Scientist: The target is a Roadblock/LAMTOR2 domain-containing protein.

Target sequence: MSPQTRSVENWTLQPLTDFVREASVRLVLVLTPSGQVLAQSGFSRAVDVMSAAALAAAIVATTGELARQLQQPPFAALSHQGPKHGFFLATFTSDRGTLAVLAVYDLDVSSLGLVQLFYEQLAADLKAASPKTTVPKQVLAADFERELTDSLNTLFGR

Starting minibinder: ESILEIFKEHFGDDEKMLEEFAEALENGNPKMAALYFILSIFKRNGDEEKAEAVEELIEKLESQ

Here is the predicted structure of the unmutated complex.
């Protein structure tokens, strides 16, 4: 079954398609901190996508609170490889605000290293392709998004 | 399999923590589910400092 890229935002289509191909992930989601899915690519049912997005948003929020409690720089990413699958969750700052990327992959065709490598390209491509908005960023929940973005960027790497 | 089943995989053989994760989801509490998930990840990654901080957050939330 071929991966499908779906997006409410056209500027995400090519970067996501490239990422799925290059990193061999089963699913990638681009989300807002509130859990709204802006784009997805890969094999998954709609109910699975909504559940994964809600959990990913909650993980993003709780890791942000964790970094604050530890008085540490924000966490850049969270990842783990289980027996058969891995996940990778990170955020980045764009002109649209903070965005999160969740990637889920099979260990028989991919790895954390491969996902991390192509995530850096994905994040750069999304930053470059995101449109300049005429809507001021202050209509977003900037306190939460900034704290979370700062937490994850510092943790993942500089 | 489903994406949620993939997330459960990351609890390994820690059946207690997996039960807490699943219960939180059944109760409509994704925040608690996320806390148990990241706790499992930090423990399995050997990050004791972050694991302890997550346990403290869980304690605070459960005391409310």
């Amino acid at each position: 079954m071929s991966p499908q890229t779906r997006s409410v935002e056209n500027w995400t289509l090519q970067p996501l398609t490239d990422f799925v191909r290059e990193a061999s992930v089963r699913l990638v989601l681009v989300l807002t901190p509130s859990g709204q899915v802006l784009a997805q690519s890969g094999f998954s049912r709609a109910v699975d996508v909504m559940s994964a997005a809600a959990l990913a948003a909650a993980i993003v929020a709780t890791t942000g609170e964790l970094a604050r409690q530890l008085q540490q720089p924000p966490f850049a990413a969270l990842s783990h490889q289980g027996p058969k699958h891995g996940f990778f969750l990170a955020t980045f700052t764009s002109d649209r605000g903070t965005l999160a990327v969740l990637a889920v992959y099979d260990l028989d065709v991919s790895s954390l290293g491969l996902v991390q490598l192509f995530y850096e390209q994905l994040a750069a491509d999304l930053k470059a392709a995101s449109p300049k908005t005429t809507v001021p960023k202050q209509v977003l929940a900037a306190d939460f998004e900034r704290e979370l973005t700062d937490s994850l960027n510092t943790l993942f790497g500089r | 399999e489903s994406i949620l089943e993939i997330f459960k995989e990351h609890f390994g053989d820690d059946e207690k923590m997996l039960e807490e994760f699943a219960e939180a989801l059944e109760n409509g509490n994704p925040k608690m589910a996320a806390l148990y998930f990241i706790l499992s990840i930090f423990k399995r990654n050997g990050d004791e400092e972050k694991a302890e901080a997550v346990e403290e957050l869980i304690e605070k939330l459960e005391s409310q």

The structures and effects discussed here come from a prediction model and may not reflect real binding.

Consider I6L, I41S and K50N together. Do they raise, lower or preserve binding?

Colleague: They lower predicted binding sharply. In the binder's first helix, Leu6 keeps the target's His85 but loses Arg26 and Val104. In the third, small, polar Ser41 gives up isoleucine's packing against the target's Leu78, His80 and Phe87. In the fourth, Asn50 loses the target's Phe75. The binder also shifts, so no single mutation can be blamed.

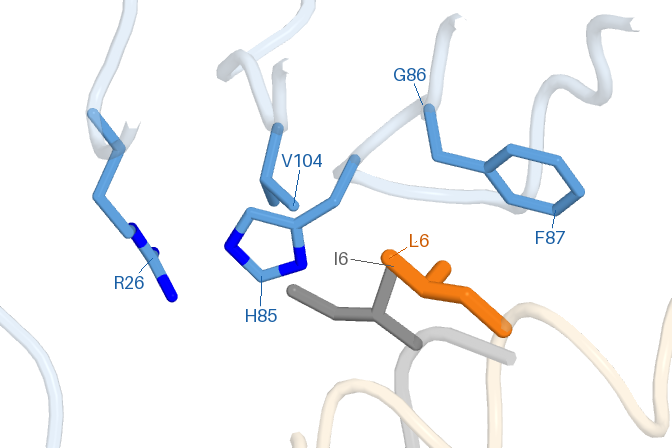
I6L near the target's Arg26, His85 and Val104, with the old side chain gray, the new one orange and target residues blue. Each close-up shows one of several predicted models, with close polar atoms joined by dashes; the text follows the consensus of the predictions, so the two can differ.

Scientist: Might a design with L4N, F37E and I38V bind more poorly?

Colleague: Yes, much poorer binding is expected. Asn4, in the first helix, only grazes the target. In the third, Val38 retains the target's Ile59 and Thr63, while Glu37 keeps Phe87 but loses Ile59. The binder moves and loses hydrogen bonds to the target's Ser79 and His80. A charge on this hydrophobic surface is plausibly costly, though F37E isn't tested alone.

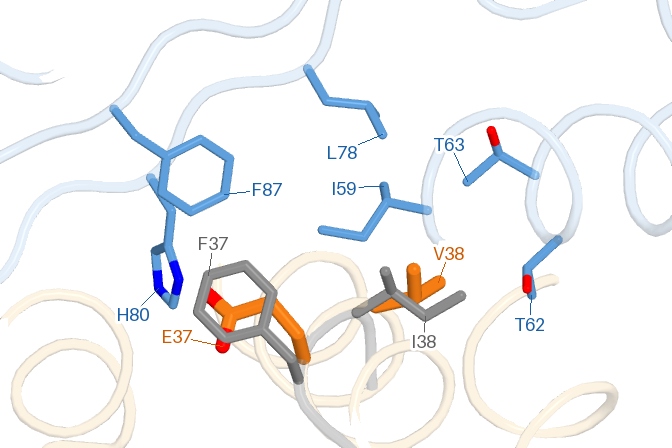
I38V and F37E with the target's Ile59, Thr63 and Phe87.

Scientist: Predict the consequence of I3V for target engagement.

Colleague: Probably little change, and the parent sequence stays. The binder's Ile3, in the first helix, rests against the target's Leu27, Asp48 and Ala52. The shorter valine keeps only Asp48, suggesting that isoleucine's other contacts contribute little.

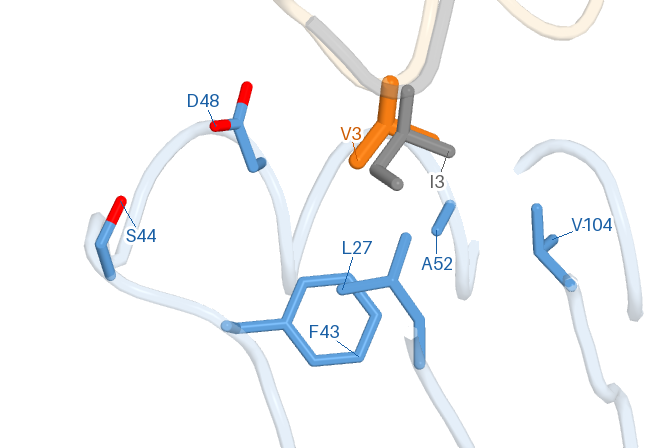
I3V beside the target's Leu27, Asp48 and Ala52.

Scientist: Say whether S2E raises binding.

Colleague: It doesn't; predicted binding falls. The binder's Ser2, at the start of the first helix, just brushes the target's Arg45 and Asp48. Glutamate puts a negative charge near Asp48, so repulsion is a likely cost in this arrangement. Farther away, the binder's Asn45 loses its hydrogen bond to the target's Ser79 backbone.

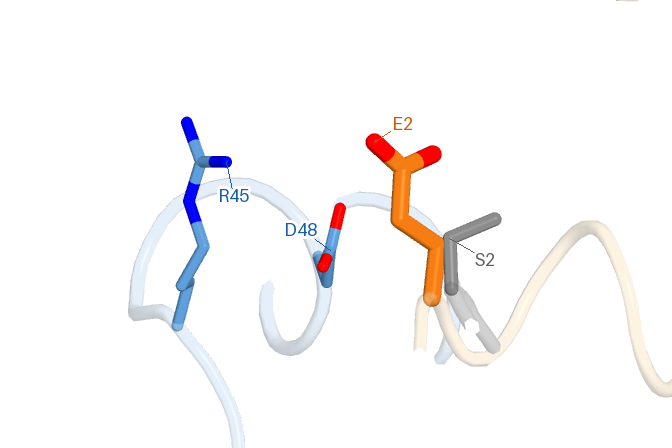
S2E beside the target's Arg45 and Asp48.

Scientist: Consider S2E combined with F7V and K50L. Which way does binding go?

Colleague: Far down, in the predictions. Glu2 now forms a salt bridge with the target's Arg26. But where the first helix's Phe7 covers the target's Ala52, Leu55, Phe87 and Leu102, valine reaches only Leu55, and Leu50 hardly meets Phe75. The binder's His10 and Ile41 also lose the target's Phe87. The lost packing may outweigh the salt bridge.

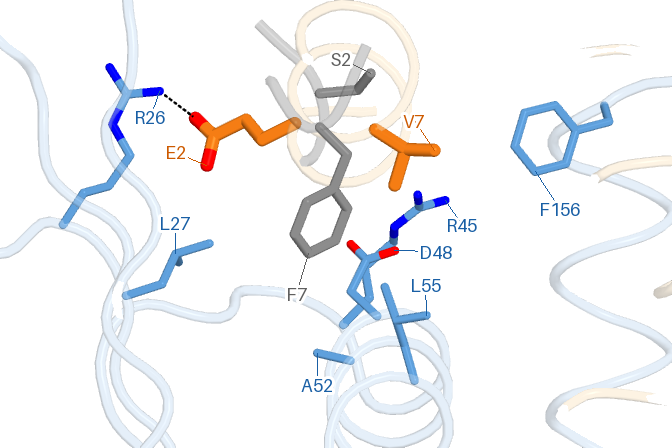
F7V and S2E with the target's Arg26, Asp48, Ala52 and Leu55.

Scientist: Might the E9K design bind more poorly?

Colleague: Yes, it should be far poorer. From the first helix, the binder's Glu9 lies along the target's Gly82–His85 loop region, hydrogen-bonding to His85 and to the backbone of Lys84 and His85. Lysine cannot accept hydrogen bonds and brings a positive charge toward Lys84. That may explain the drop, but no reliable bound structure emerges to inspect.

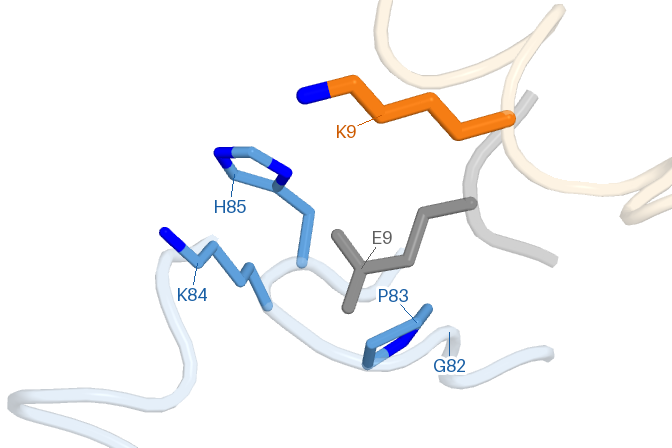
E9K at the target's Gly82, Pro83, Lys84 and His85.

Scientist: Predict the consequence of K50L alone.

Colleague: Probably stronger engagement, and this becomes the parent sequence. Both lysine and leucine pack against the target's Phe75 from the fourth helix. Leucine does so without a charge, which may suit an aromatic neighbor better. The gain comes even though the binder's Phe7 and Glu9 shed some contacts.

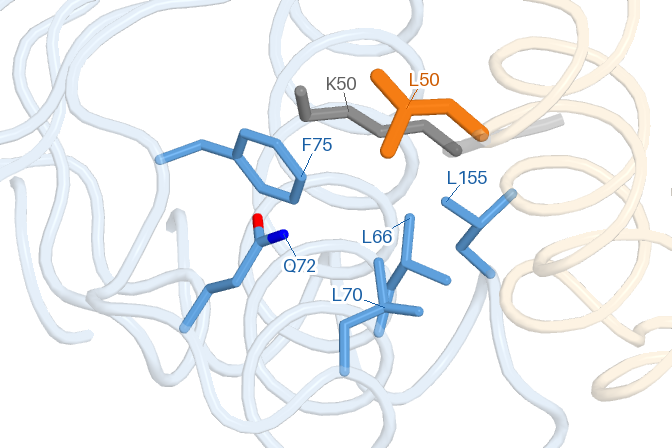
K50L near the target's Leu70 and Phe75.

Scientist: Say whether F7Q raises binding.

Colleague: It does in the model, so it joins K50L in the parent sequence. Phe7 packs against the target's Leu55 and Phe87, whereas glutamine only skims Leu55. The binder's Glu9 regains the target's Lys84, and its Pro30 picks up Ala54. These contacts don't clearly explain the gain, but the aromatic ring is evidently dispensable here.

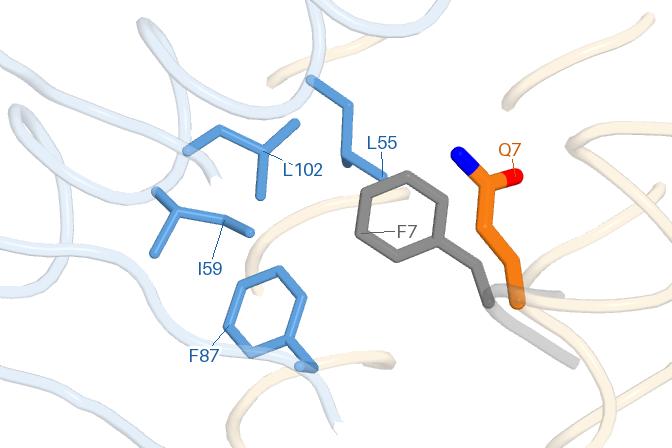
F7Q with the target's Leu55 and Phe87.

Scientist: Consider A53Q. Is binding raised, lowered or preserved?

Colleague: Greatly lowered, by prediction. Alanine and glutamine both touch the target's Leu70 from the fourth helix. Elsewhere, the binder's Glu9, His10 and Ile41 lose packing against the target's His85, Phe87 and His80, respectively. The larger, polar side chain may disturb how the binder sits, though the local contact reveals no problem.

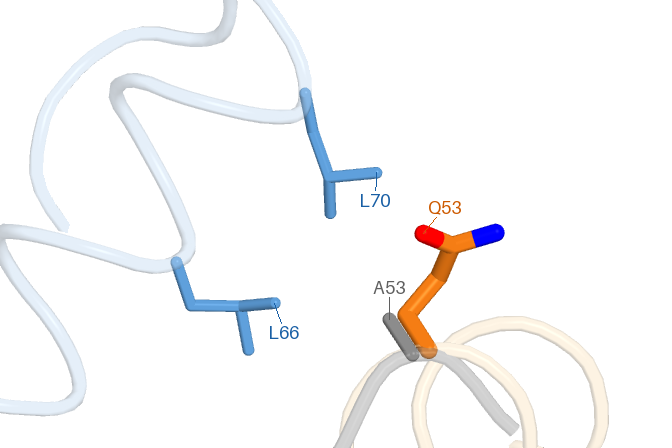
A53Q beside the target's Leu66 and Leu70.

Scientist: Might F21I weaken binding?

Colleague: Yes, much weaker binding is expected. Phe21 reaches from the binder's second helix to the target's Leu55. With isoleucine, the model cannot place the binder with confidence. A shorter, branched residue may fail to span that gap or to support the binder's own fold.

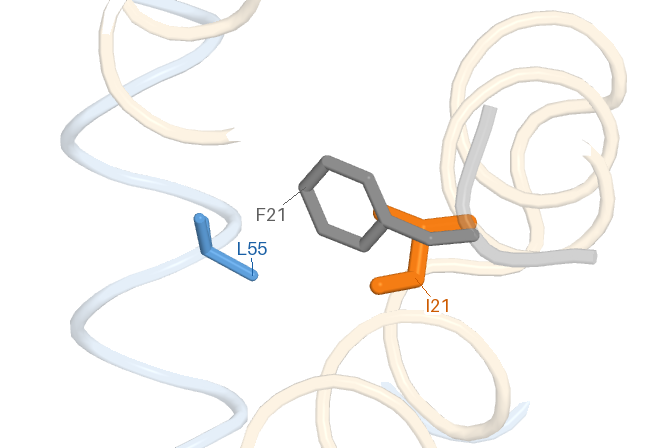
F21I beside the target's Leu55.

Scientist: Predict the consequence of E1S, S2E and I3F together.

Colleague: Probably stronger engagement, and all three enter the parent sequence. At the binder's N-terminus, Glu1 has a salt bridge to the target's Arg26 and a hydrogen bond to His85; Ser1 instead bonds to Asp48. Glu2, where serine has no lasting contact, takes over the Arg26 bridge and bonds to Asp48 through its backbone. Ile3 by now touches only Asp48, but Phe3 settles among the target's Leu27, Phe43, Ala52, Leu55, Leu102 and Val104. Filling that hydrophobic pocket is an attractive explanation, although the credit belongs to the combination.

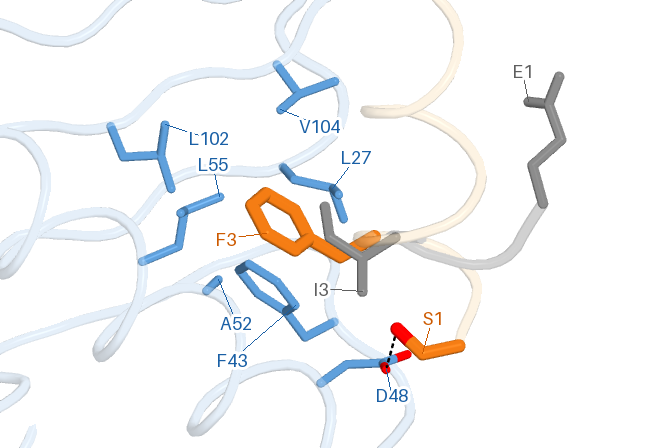
I3F and E1S with the target's Leu27, Phe43, Asp48, Leu55, Leu102 and Val104.

Scientist: Say whether S1A, I41W and L57R together raise binding.

Colleague: They don't; predicted binding drops steeply. Without serine's hydroxyl, Ala1 bonds to the target's Asp48 through its backbone. Trp41 keeps the target's Leu78 and His80 and adds Ser79, but the neighboring binder Phe42 loses Leu78, perhaps through crowding. In the fourth helix, Arg57 forfeits leucine's packing on the target's Glu65 and forms no steady salt bridge. Any of these could contribute.

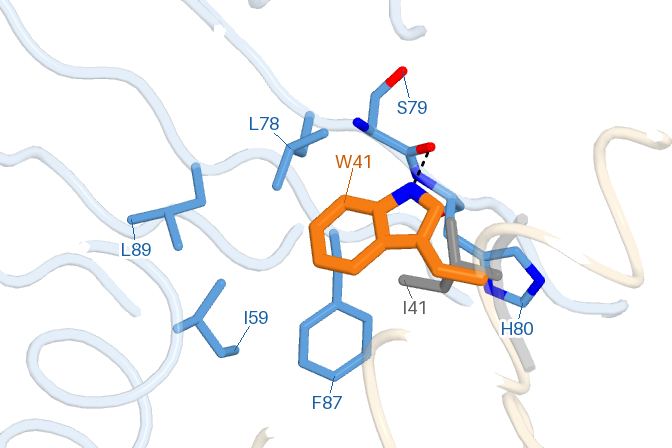
I41W at the target's Leu78, Ser79 and His80.

Scientist: Consider R44Y. What happens to binding?

Colleague: It is predicted to fall a long way. The third helix's Arg44 both packs against and hydrogen-bonds to the target's His80; tyrosine keeps only the packing. The binder's His10 also rearranges, trading its side-chain bond to His80 for a backbone one. The polar network around that histidine seems to matter.

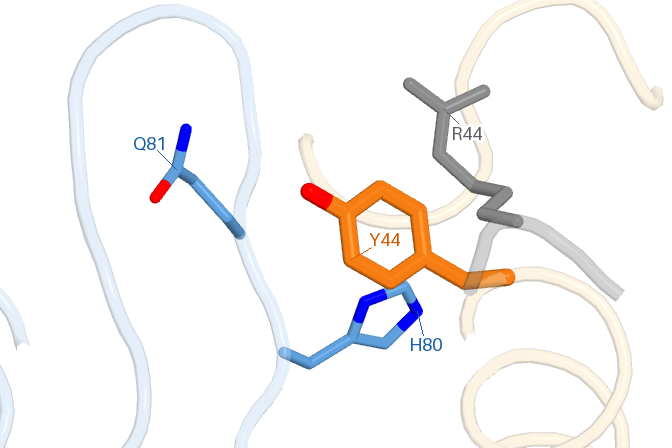
R44Y beside the target's His80 and Gln81.

Scientist: Might a design with F21I, K31E and L50W bind more poorly?

Colleague: Yes, far more poorly, the model suggests. Ile21 loses the target's Leu55. Glu31, in the third helix, bonds to the target's Ser151, where lysine makes only glancing contacts elsewhere. Trp50 spreads beyond the target's Phe75 to Leu66, Ala67, Leu70 and Gln72. However, the binder shifts, and its Phe3 loses much of the pocket. F21I is already damaging alone, so the other two are hard to judge.

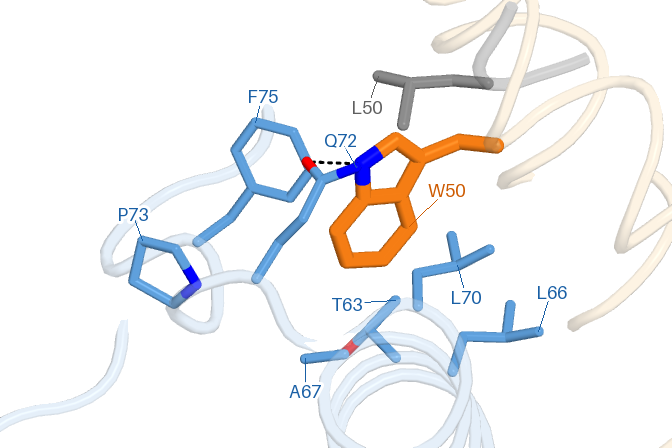
L50W among the target's Leu66, Ala67, Leu70, Gln72 and Phe75.

Scientist: Predict the consequence of H10Q.

Colleague: Probably much weaker engagement. The first helix's His10 hydrogen-bonds to the target's His80 and packs against His80, Gly86 and Phe87. Glutamine is also polar, yet makes only faint contact there. The flat ring likely supplies a fit and bonding geometry that a flexible amide lacks.

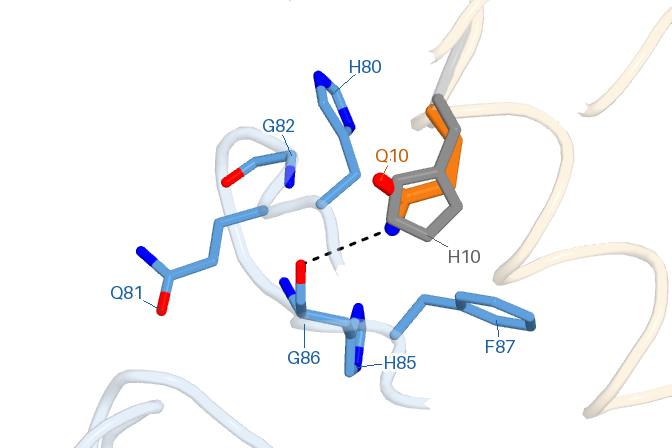
H10Q near the target's His80, Gly86 and Phe87.

Scientist: Say whether E9F raises binding.

Colleague: It doesn't; the prediction is lower. Phenylalanine lies against the target's His80, Gln81, Gly82, His85 and Gly86, but cannot make glutamate's hydrogen bonds to Lys84 and His85. The binder's Arg44 also loses its bond to the target's His80. Together with E9K, this suggests the site favors a hydrogen-bond acceptor.

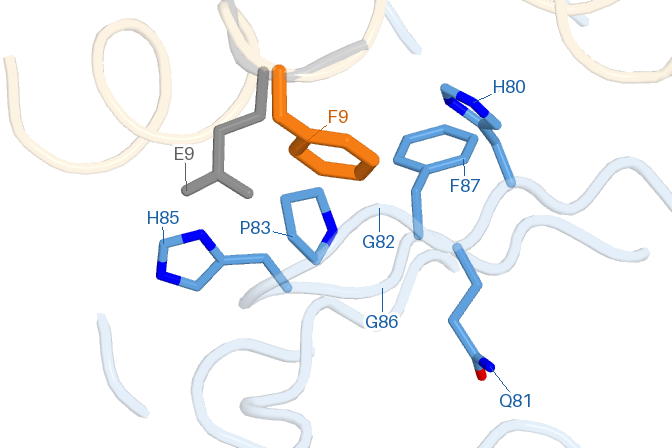
E9F alongside the target's His80, Gln81, Gly82, His85 and Gly86.

Scientist: Consider E2N, F21M and L35V together. Do they raise, lower or preserve binding?

Colleague: They lower it substantially in the model. Neutral Asn2 loses the salt bridge to the target's Arg26 and the backbone bond to Asp48. Met21 scarcely reaches the target's Leu55, and the shorter Val35, in the third helix, loses Thr62. Each gives something up, so their shares are unclear.

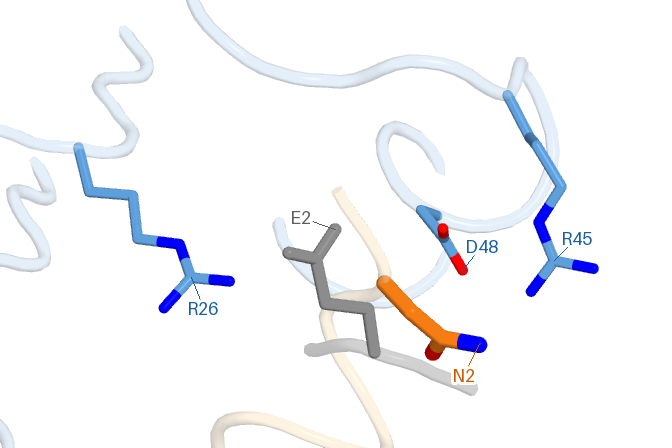
E2N with the target's Arg26, Arg45 and Asp48.

Scientist: Which design is best overall?

Colleague: The one carrying E1S, S2E, I3F, F7Q and K50L. It is predicted to bind far better than the starting design, with a confidently modelled interface.

Final sequence: SEFLEIQKEHFGDDEKMLEEFAEALENGNPKMAALYFILSIFKRNGDEELAEAVEELIEKLESQ

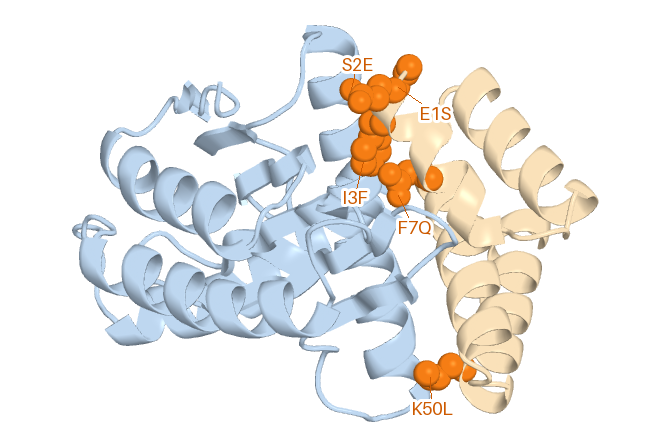
The final complex, with the target pale blue, the binder pale orange and side chains that differ from the start as orange spheres.

Scientist: What does this target want from a binder?

Colleague: The predictions favor hydrophobic packing flanked by well-placed polar groups. At the N-terminus, they favor Phe3 in the target's pocket around Leu27, Phe43 and Leu102, together with Ser1 and Glu2 meeting the target's Asp48 and Arg26. Glu2 depends on that context, since it is unfavorable when added alone to the starting design.

They also favor an acceptor, Glu9, facing the target's Lys84 and His85, and both His10 and Arg44 hydrogen-bonding to its His80. The binder's nonpolar positions are best served by aromatic Phe21 on the target's Leu55, uncharged Leu50 on Phe75 and small Ala53 on Leu70, while position 7 does better with glutamine than phenylalanine. The third helix's Leu35, Phe37, Ile38 and Ile41 look worth keeping, although they are only changed in combinations.

The predictions argue against a positive charge at binder position 9, an acidic side chain beside the target's Asp48, smaller residues at binder position 21, and trading hydrogen bonds for aromatic bulk around the target's His80 and His85.